Interviewer: The target is the tRNA threonylcarbamoyladenosine biosynthesis protein TsaE, from Alphaproteobacteria.

Its sequence: MVLSSSHRCSDLAATGSLAAAVAEHLKIGDVVLLDGPIGAGKTHFVSALAAALGSSDQVTSPTYTIMHYYEASAGQLLHVDAYRLSGIGEYRDLGMDELAPEAITAVEWGERVAGAHPEHLSLRFAFVAGDDDARSVTIKASGSRWQSVVGTTQEAT

The starting minibinder: GAKEFIEFLLSLLPEKLKKKSKKDIEKVLKRLDKIEDPEKRAEHASYMLSFLVQKYAKRTKNPKDKKEWEEALKKIEEAARKRFGEQ

Computed backbone of the complex, before any changes:
């Protein structure tokens, strides 16, 4: 069962507030998929998520190493960029079957590997025509775990 | 080739880190053996070894080790950029 919601985040601070709201519902083993064009705010969202989970680590976009680890008071945060991965098979070759259950996992370009995580929260970022600071964020729950989360995060601005 | 690149990446790891992470390195190597394409195997070696070093560097309470392991991470990232990237 999938619920969708739309948010307009007026600036990066509003995107950060949405990340904090999402963080309140996260626990070890949870997966958040982040999708949208380059520069749309995915890595900023992960940075705000990490801070809300109690990390002081600097968050950067994974590049040629594709997996970043952040220590947070809420647990381990695993940050993966699936852009270079061909699909679920290559994703699983990273050992995600062992890593993801022990962490909160955020996957940029995550729709490519969504089938590896039947229970997930999906955020899709889009630019807003005529407003360079704003982003549209669509949130969808996959699986029963996330139904209440979508209902509580719809008012991020 | 791919075998030589993976051996090079392993050589970038400080000996104290290799000892502390022996079990994790063995898991990485076992997973790499399952990847049939040598170029993909080399790419995944850089992904998994850099992740392993990041994890240990962030969790150690020894400031000298932390600095040394972060330097090793930079060398792994540079090696991966040279082999798989152009930036």
């Amino acid at each position: 069962m999938v619920l969708s919601s739309s948010h307009r985040c007026s600036d990066l601070a509003a995107t950060g507030s949405l990340a904090a709201a999402v963080a309140e519902h996260l626990k070890i083993g949870d997966v958040v998929l982040l999708d949208g064009p380059i520069g749309a705010g995915k890595t900023h969202f992960v940075s705000a998520l990490a801070a809300a989970l109690g990390s002081s680590d600097q968050v950067t976009s994974p590049t040629y190493t594709i997996m970043h680890y952040y220590e947070a008071s809420a647990g381990q945060l695993l940050h993966v960029d699936a852009y270079r991965l061909s699909g679920i098979g290559e994703y699983r070759d990273l050992g995600m079957d062992e890593l993801a259950p022990e962490a909160i996992t955020a996957v940029e370009w995550g729709e490519r590997v969504a089938g590896a995580h039947p229970e997930h929260l999906s955020l899709r970022f889009a630019f807003v025509a005529g407003d360079d600071d704003a982003r549209s964020v669509t949130i969808k729950a996959s699986g029963s775990r996330w139904q209440s989360v979508v209902g509580t995060t719809q008012e991020a601005t | 080739g791919a075998k030589e690149f993976i051996e090079f990446l392993l050589s970038l790891l400080p000996e104290k880190l290799k000892k502390k992470s022996k079990k994790d390195i063995e898991k990485v190597l076992k997973r790499l053996d399952k990847i049939e394409d040598p170029e993909k195997r080399a790419e995944h070696a850089s992904y998994m070894l850099s992740f392993l070093v990041q994890k240990y560097a962030k969790r150690t309470k020894n400031p000298k080790d932390k600095k040394e392991w972060e330097e090793a991470l930079k060398k792994i990232e540079e090696a991966a950029r040279k082999r798989f990237g152009e930036q």

Designer: All structures and binding outcomes here are computed, not measured in a laboratory.

Interviewer: The first trial is R31E. Binder Arg31 rests against target Gly95 and forms salt bridges with Asp97 and Glu98. Does the replacement make a better or worse binder?

Designer: A far worse one, in the prediction. No reliable bound arrangement emerges, probably because glutamate brings a negative charge to an acidic patch.

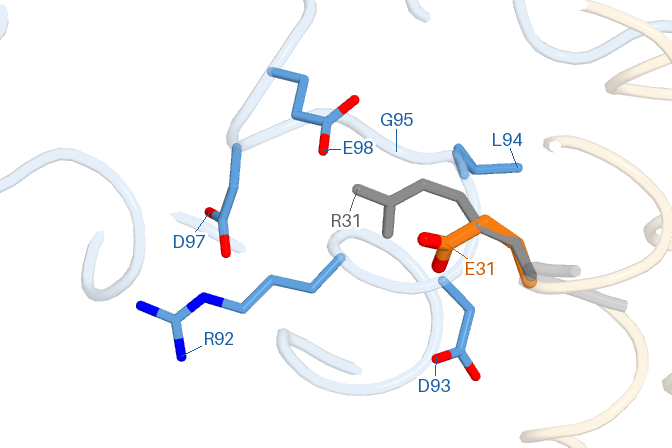
R31E near target Gly95, Asp97 and Glu98, with the old side chain gray, the new one orange and target residues blue. In every panel, a dashed line is a polar contact in that particular model; a bond that most other predictions lack is treated as absent in the text.

Interviewer: Binder Ser50 lies against target Thr65. Say what S50N does to the interaction.

Designer: It is predicted to tighten it, so S50N enters the working design. Asn50 only grazes target Thr65 and Met67, and some contacts elsewhere disappear, including binder Arg31's bridge to target Asp97. The contacts don't explain the gain.

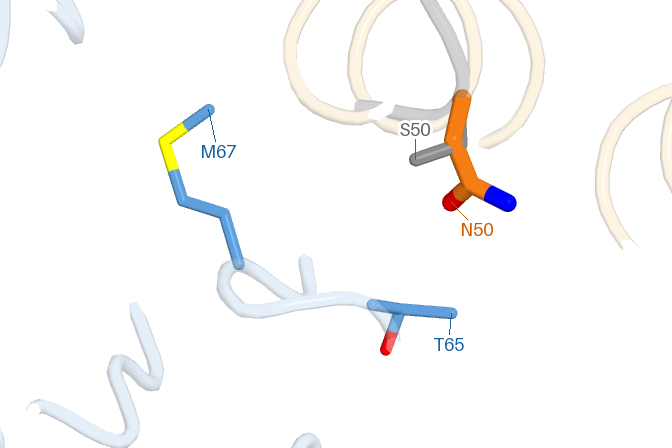
S50N beside target Thr65 and Met67.

Interviewer: Binder Ser46 has no lasting target contact, and Glu77 just brushes target Thr65. What consequence does S46G+E77D have?

Designer: Essentially none for predicted binding, so neither is kept. Gly46 stays clear and Asp77 still brushes Thr65, suggesting both are peripheral.

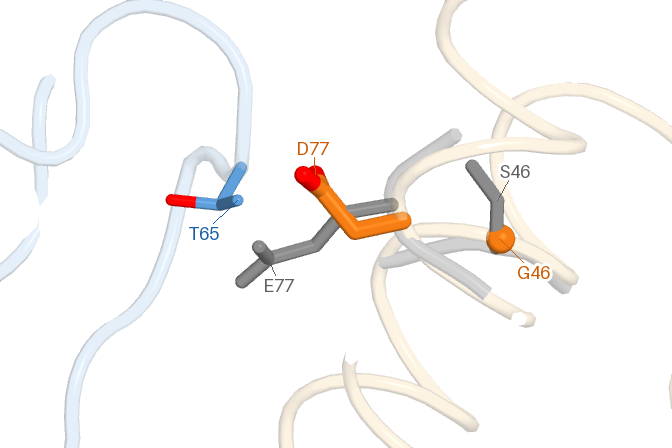
S46G+E77D with target Thr65.

Interviewer: N50Q+R59F changes binder Asn50, which grazes target Thr65 and Met67, and binder Arg59, which hydrogen-bonds to target Tyr69 and pairs with Glu71. Better or worse?

Designer: Far worse as modelled, with no convincing placement on the target. Phenylalanine cannot supply arginine's polar contacts, though the longer Gln50 may share the blame.

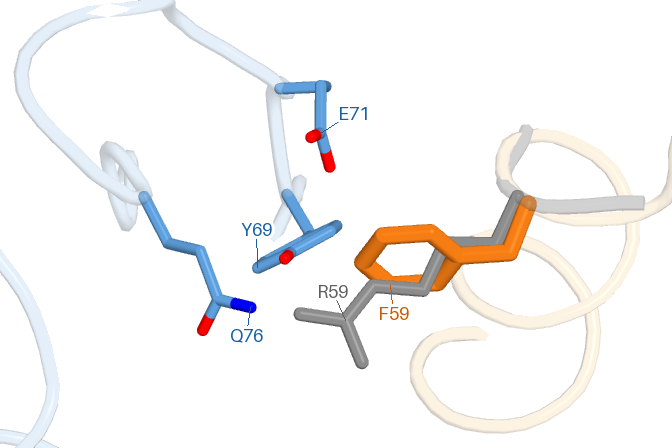
R59F near target Tyr69, Glu71 and Gln76.

Interviewer: Binder Gln54 hydrogen-bonds to the backbone of target Met67 and Tyr69 and leans on His68. What does Q54F do to the interaction?

Designer: It is expected to loosen it greatly, and the complex becomes uncertain. That target strand probably needs a partner for its backbone groups, which an amide provides and a phenyl ring cannot.

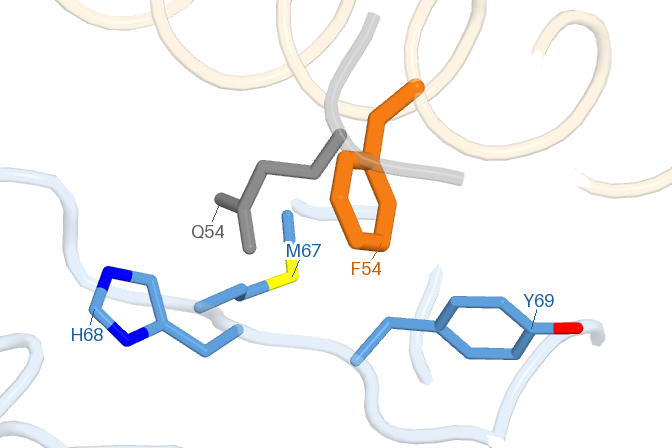
Q54F beside target Met67, His68 and Tyr69.

Interviewer: Binder Tyr47 touches target Ile66 and Leu94, while binder Phe51 sits among target Met67, His68, Tyr69, Leu78 and Leu99. How does Y47Q+F51I affect binding?

Designer: Predicted binding becomes much weaker. Gln47 keeps those neighbours and adds a hydrogen bond to target Tyr64's backbone, but Ile51 no longer reaches Leu99. Losing aromatic bulk on this largely nonpolar surface may outweigh the new bond, though the replacements' effects can't be separated.

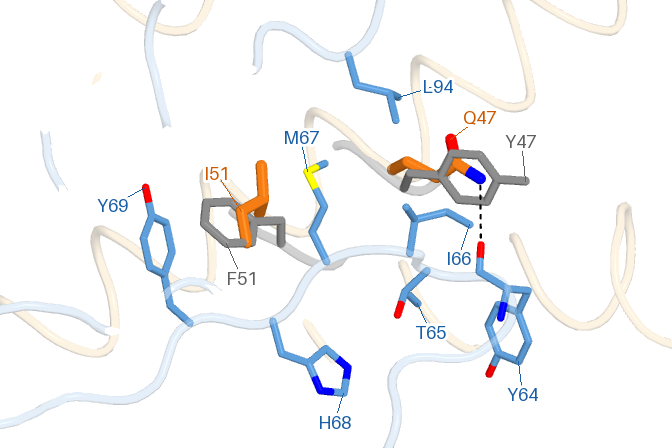
Y47Q+F51I with target Tyr64 through Tyr69 and Leu94.

Interviewer: Binder Ala80 makes no consistent target contact. Is the binder better or worse with A80G?

Designer: Neither; it is predicted to stay comparable, and alanine remains. Glycine doesn't engage the target either, which probably explains the tolerance.

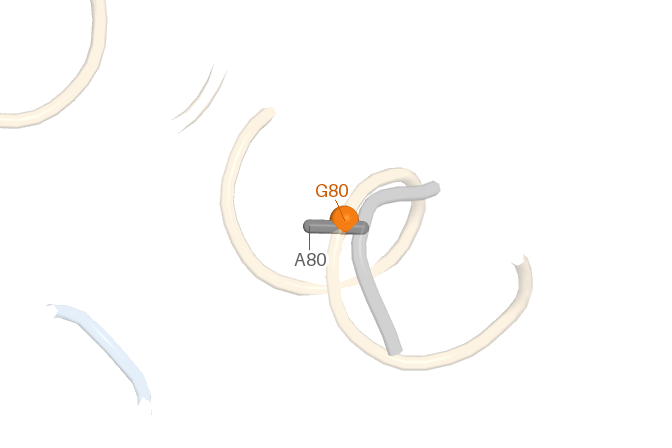
A80G, with no target residue near enough to draw.

Interviewer: Binder Glu43 sits near the like-charged target Glu90, and binder Tyr47 covers target Ile66 and Leu94. Say what E43Y+Y47F does.

Designer: It loosens the modelled interaction sharply, leaving no dependable bound structure. Either the added bulk at 43 or the missing hydroxyl at 47 could be responsible.

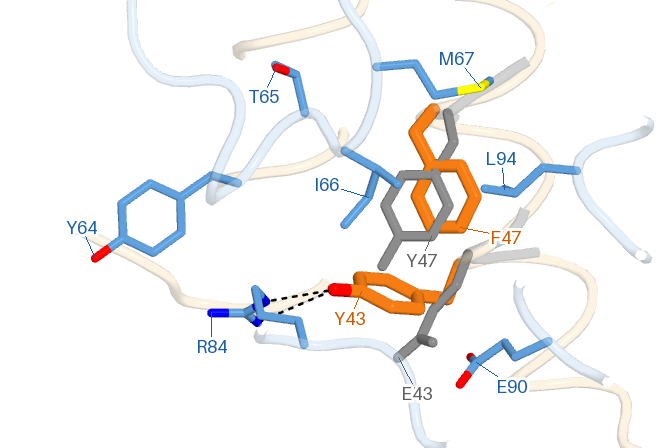
E43Y+Y47F near target Ile66, Glu90 and Leu94.

Interviewer: What follows from R59K, given binder Arg59's hydrogen bond to target Tyr69 and salt bridge with Glu71?

Designer: Computed binding is about unchanged, and arginine stays. Lysine preserves both interactions, so another long, positive side chain seems sufficient.

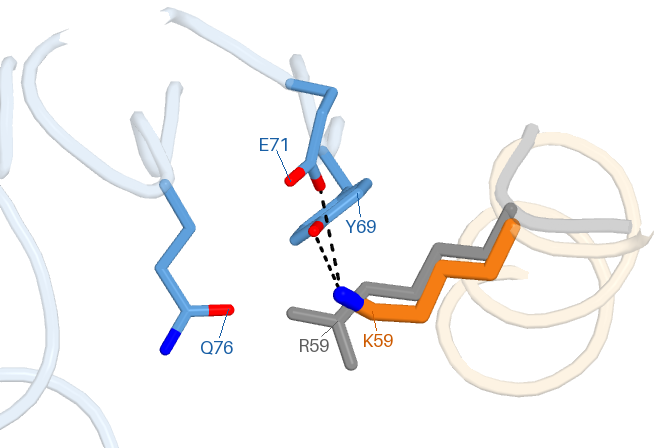
R59K beside target Tyr69, Glu71 and Gln76.

Interviewer: Does S46G alone, at a binder serine without stable target contact, give a better or worse binder?

Designer: A comparable one by prediction, and it isn't adopted. Gly46 again finds no partner, suggesting this side chain contributes little.

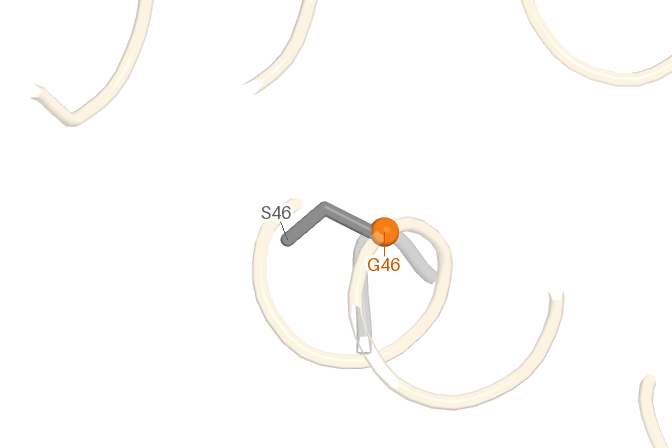
S46G, with no target residue within drawing range.

Interviewer: E43D+F51M alters binder Glu43, near target Glu90, and binder Phe51, nestled between the target's strands and Leu99. What happens to the interaction?

Designer: It is predicted to loosen greatly. Asp43 retains the like charge, while Met51 keeps target Met67, Tyr69 and Leu99 but loses His68 and Leu78. A flexible chain may fill this site less well than a ring, though Asp43 could contribute.

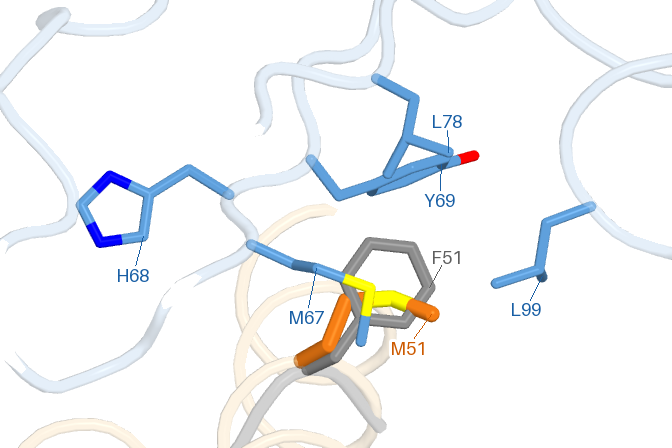
F51M among target Met67, His68, Tyr69, Leu78 and Leu99.

Interviewer: Binder Lys55 lies along target Tyr69, and binder Glu43 still faces target Glu90. What consequence does E43H+K55V have?

Designer: Predicted binding becomes stronger, and both join the working design. His43 makes no persistent contact, Val55 still meets Tyr69, and binder Arg59 gains a hydrogen bond to target Gln76. Relieved repulsion, compact nonpolar packing, or both could account for it.

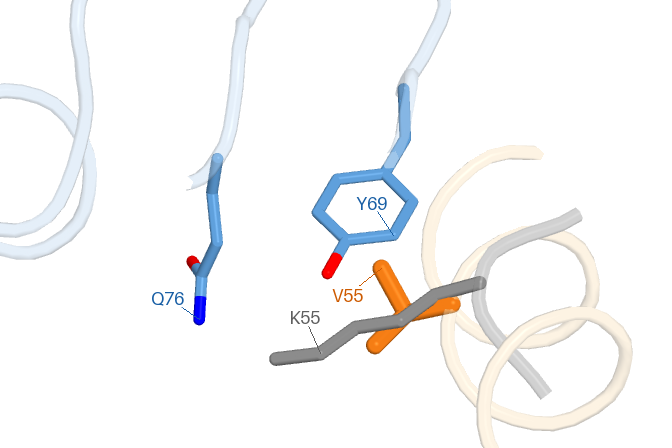
K55V near target Tyr69 and Gln76.

Interviewer: Binder Arg31 now touches target Gly95 and again bridges both Asp97 and Glu98. Is R31K better or worse?

Designer: Far worse, according to the prediction. Lysine keeps Gly95 and Glu98 but loses Asp97, and binder Lys40 loses its bridge to target Glu90. Positive charge alone seems insufficient; arginine's reach and broad tip may matter.

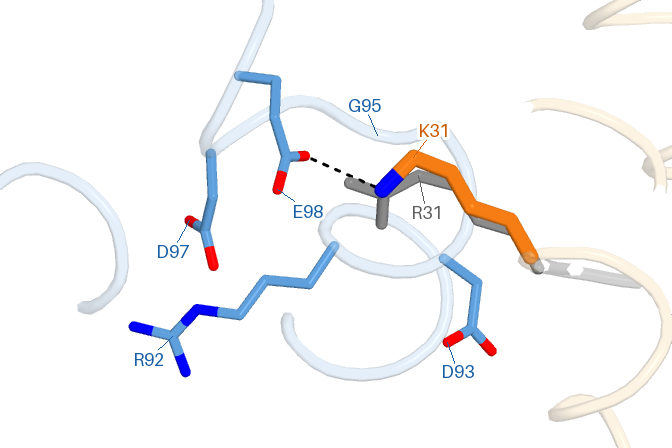
R31K beside target Gly95, Asp97 and Glu98.

Interviewer: Binder Phe51 currently contacts target Met67, Tyr69, Leu78 and Leu99. Say what F51A does to the interaction.

Designer: It loosens the computed interaction drastically, and the binder has no trustworthy placement. Removing the ring probably empties the hydrophobic centre of the interface.

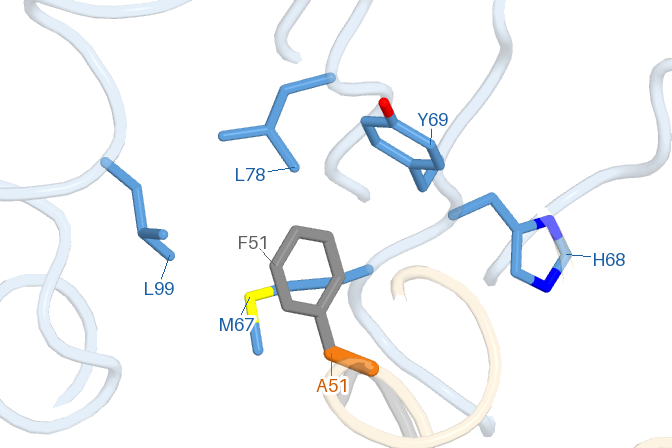
F51A laid onto the earlier design's pose, with target Met67, His68, Tyr69, Leu78 and Leu99.

Interviewer: Binder Met48 rests on target Leu94. How does M48Q affect binding?

Designer: Binding is predicted to strengthen, so the working design takes it. Gln48 still touches Leu94 and adds a hydrogen bond to target Asp93's backbone, the likely benefit. The same salt bridges lost with R31K also vanish here, so their loss alone doesn't explain that trial.

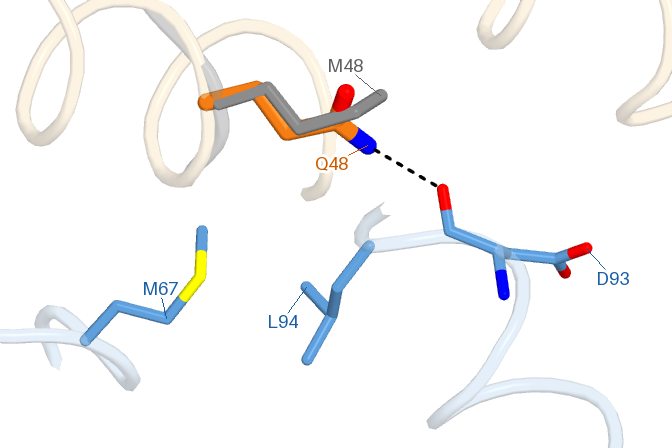
M48Q near target Met67, Asp93 and Leu94.

Interviewer: Ile35, in a binder loop, presses against target Asp93. Does I35A make a better or worse binder?

Designer: A far worse one, as modelled. Ala35 falls short of the target, and binder Arg31 loses touch with target Gly95. Binder Arg41 gains a bridge to Asp93, but isoleucine's bulk may be needed to seat this region.

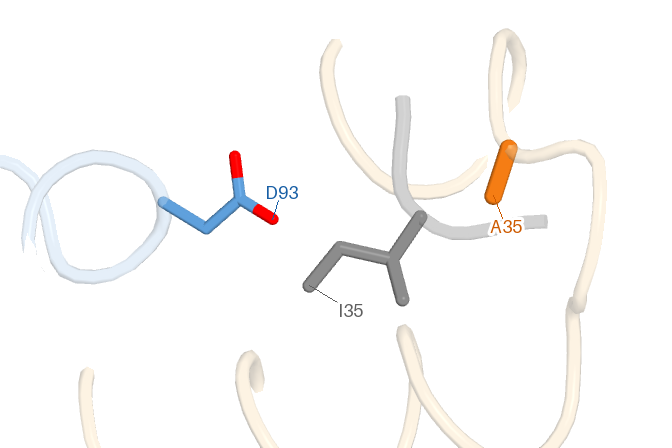
I35A beside target Asp93.

Interviewer: Binder His44 hydrogen-bonds to target Glu90 and also touches Asp93 and Leu94. What does H44F do to the interaction?

Designer: It is expected to loosen it. Phe44 keeps the same neighbours but cannot form the hydrogen bond, which is the probable cost.

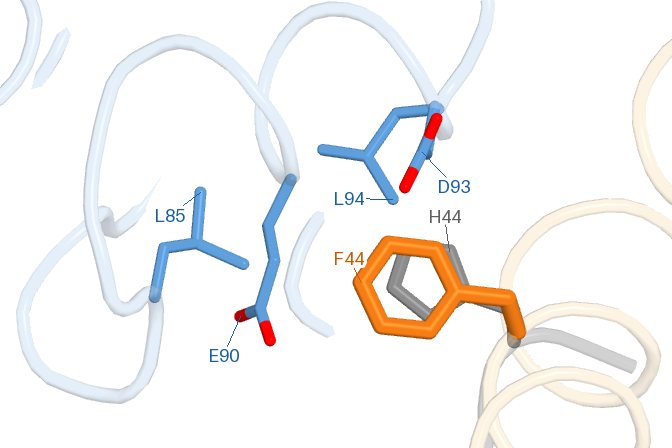
H44F among target Leu85, Glu90, Asp93 and Leu94.

Interviewer: Binder Val55 sits against target Tyr69. What consequence does V55T have?

Designer: Predicted binding becomes weaker, so valine stays. Threonine still touches Tyr69, so contacts alone don't explain it; a hydroxyl may suit that aromatic neighbour less than a methyl does.

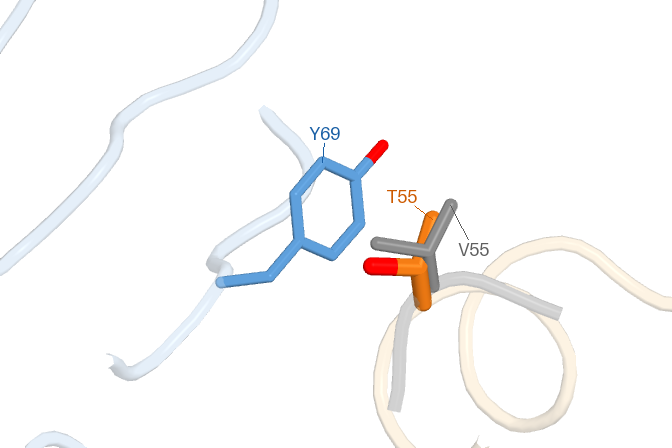
V55T beside target Tyr69.

Interviewer: Which design is best overall?

Designer: The one carrying E43H+M48Q+S50N+K55V. It is predicted to bind far better than the start, with a confidently modelled interface.

Its sequence: GAKEFIEFLLSLLPEKLKKKSKKDIEKVLKRLDKIEDPEKRAHHASYQLNFLVQVYAKRTKNPKDKKEWEEALKKIEEAARKRFGEQ

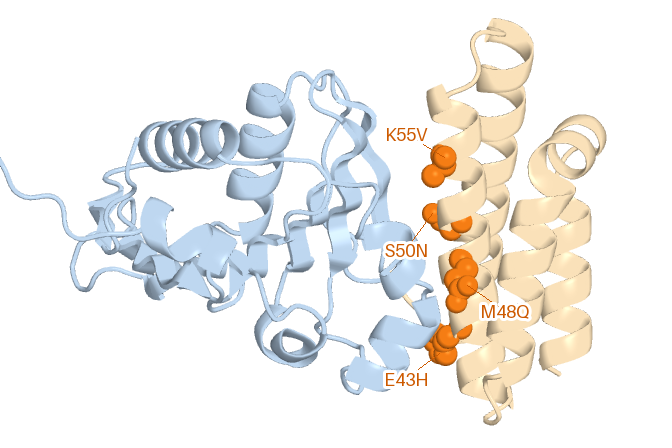
The final complex, with the target pale blue, the binder pale orange and side chains that differ from the start as orange spheres.

Interviewer: What does this target want from a binder?

Designer: The predictions favor an aromatic centre flanked by hydrogen bonds. Binder Phe51 fills the site around target Met67, Tyr69, Leu78 and Leu99, with nonpolar Val55 alongside. Binder Tyr47 covers target Ile66 and Leu94, though no trial changes it alone. Glutamines at binder positions 48 and 54 engage the target's backbone, and binder His44 bonds to target Glu90.

At the edges, they favor arginine at 31 facing the target's acidic patch, isoleucine's bulk at 35, and arginine or lysine at 59. Asparagine is preferred to serine at 50 for unclear reasons, and removing the negative charge at 43 may help. They disfavor shrinking binder Phe51 or Ile35, replacing Arg31 even with lysine, putting threonine at 55, and trading the hydrogen bonds of His44 or Gln54 for a phenyl ring.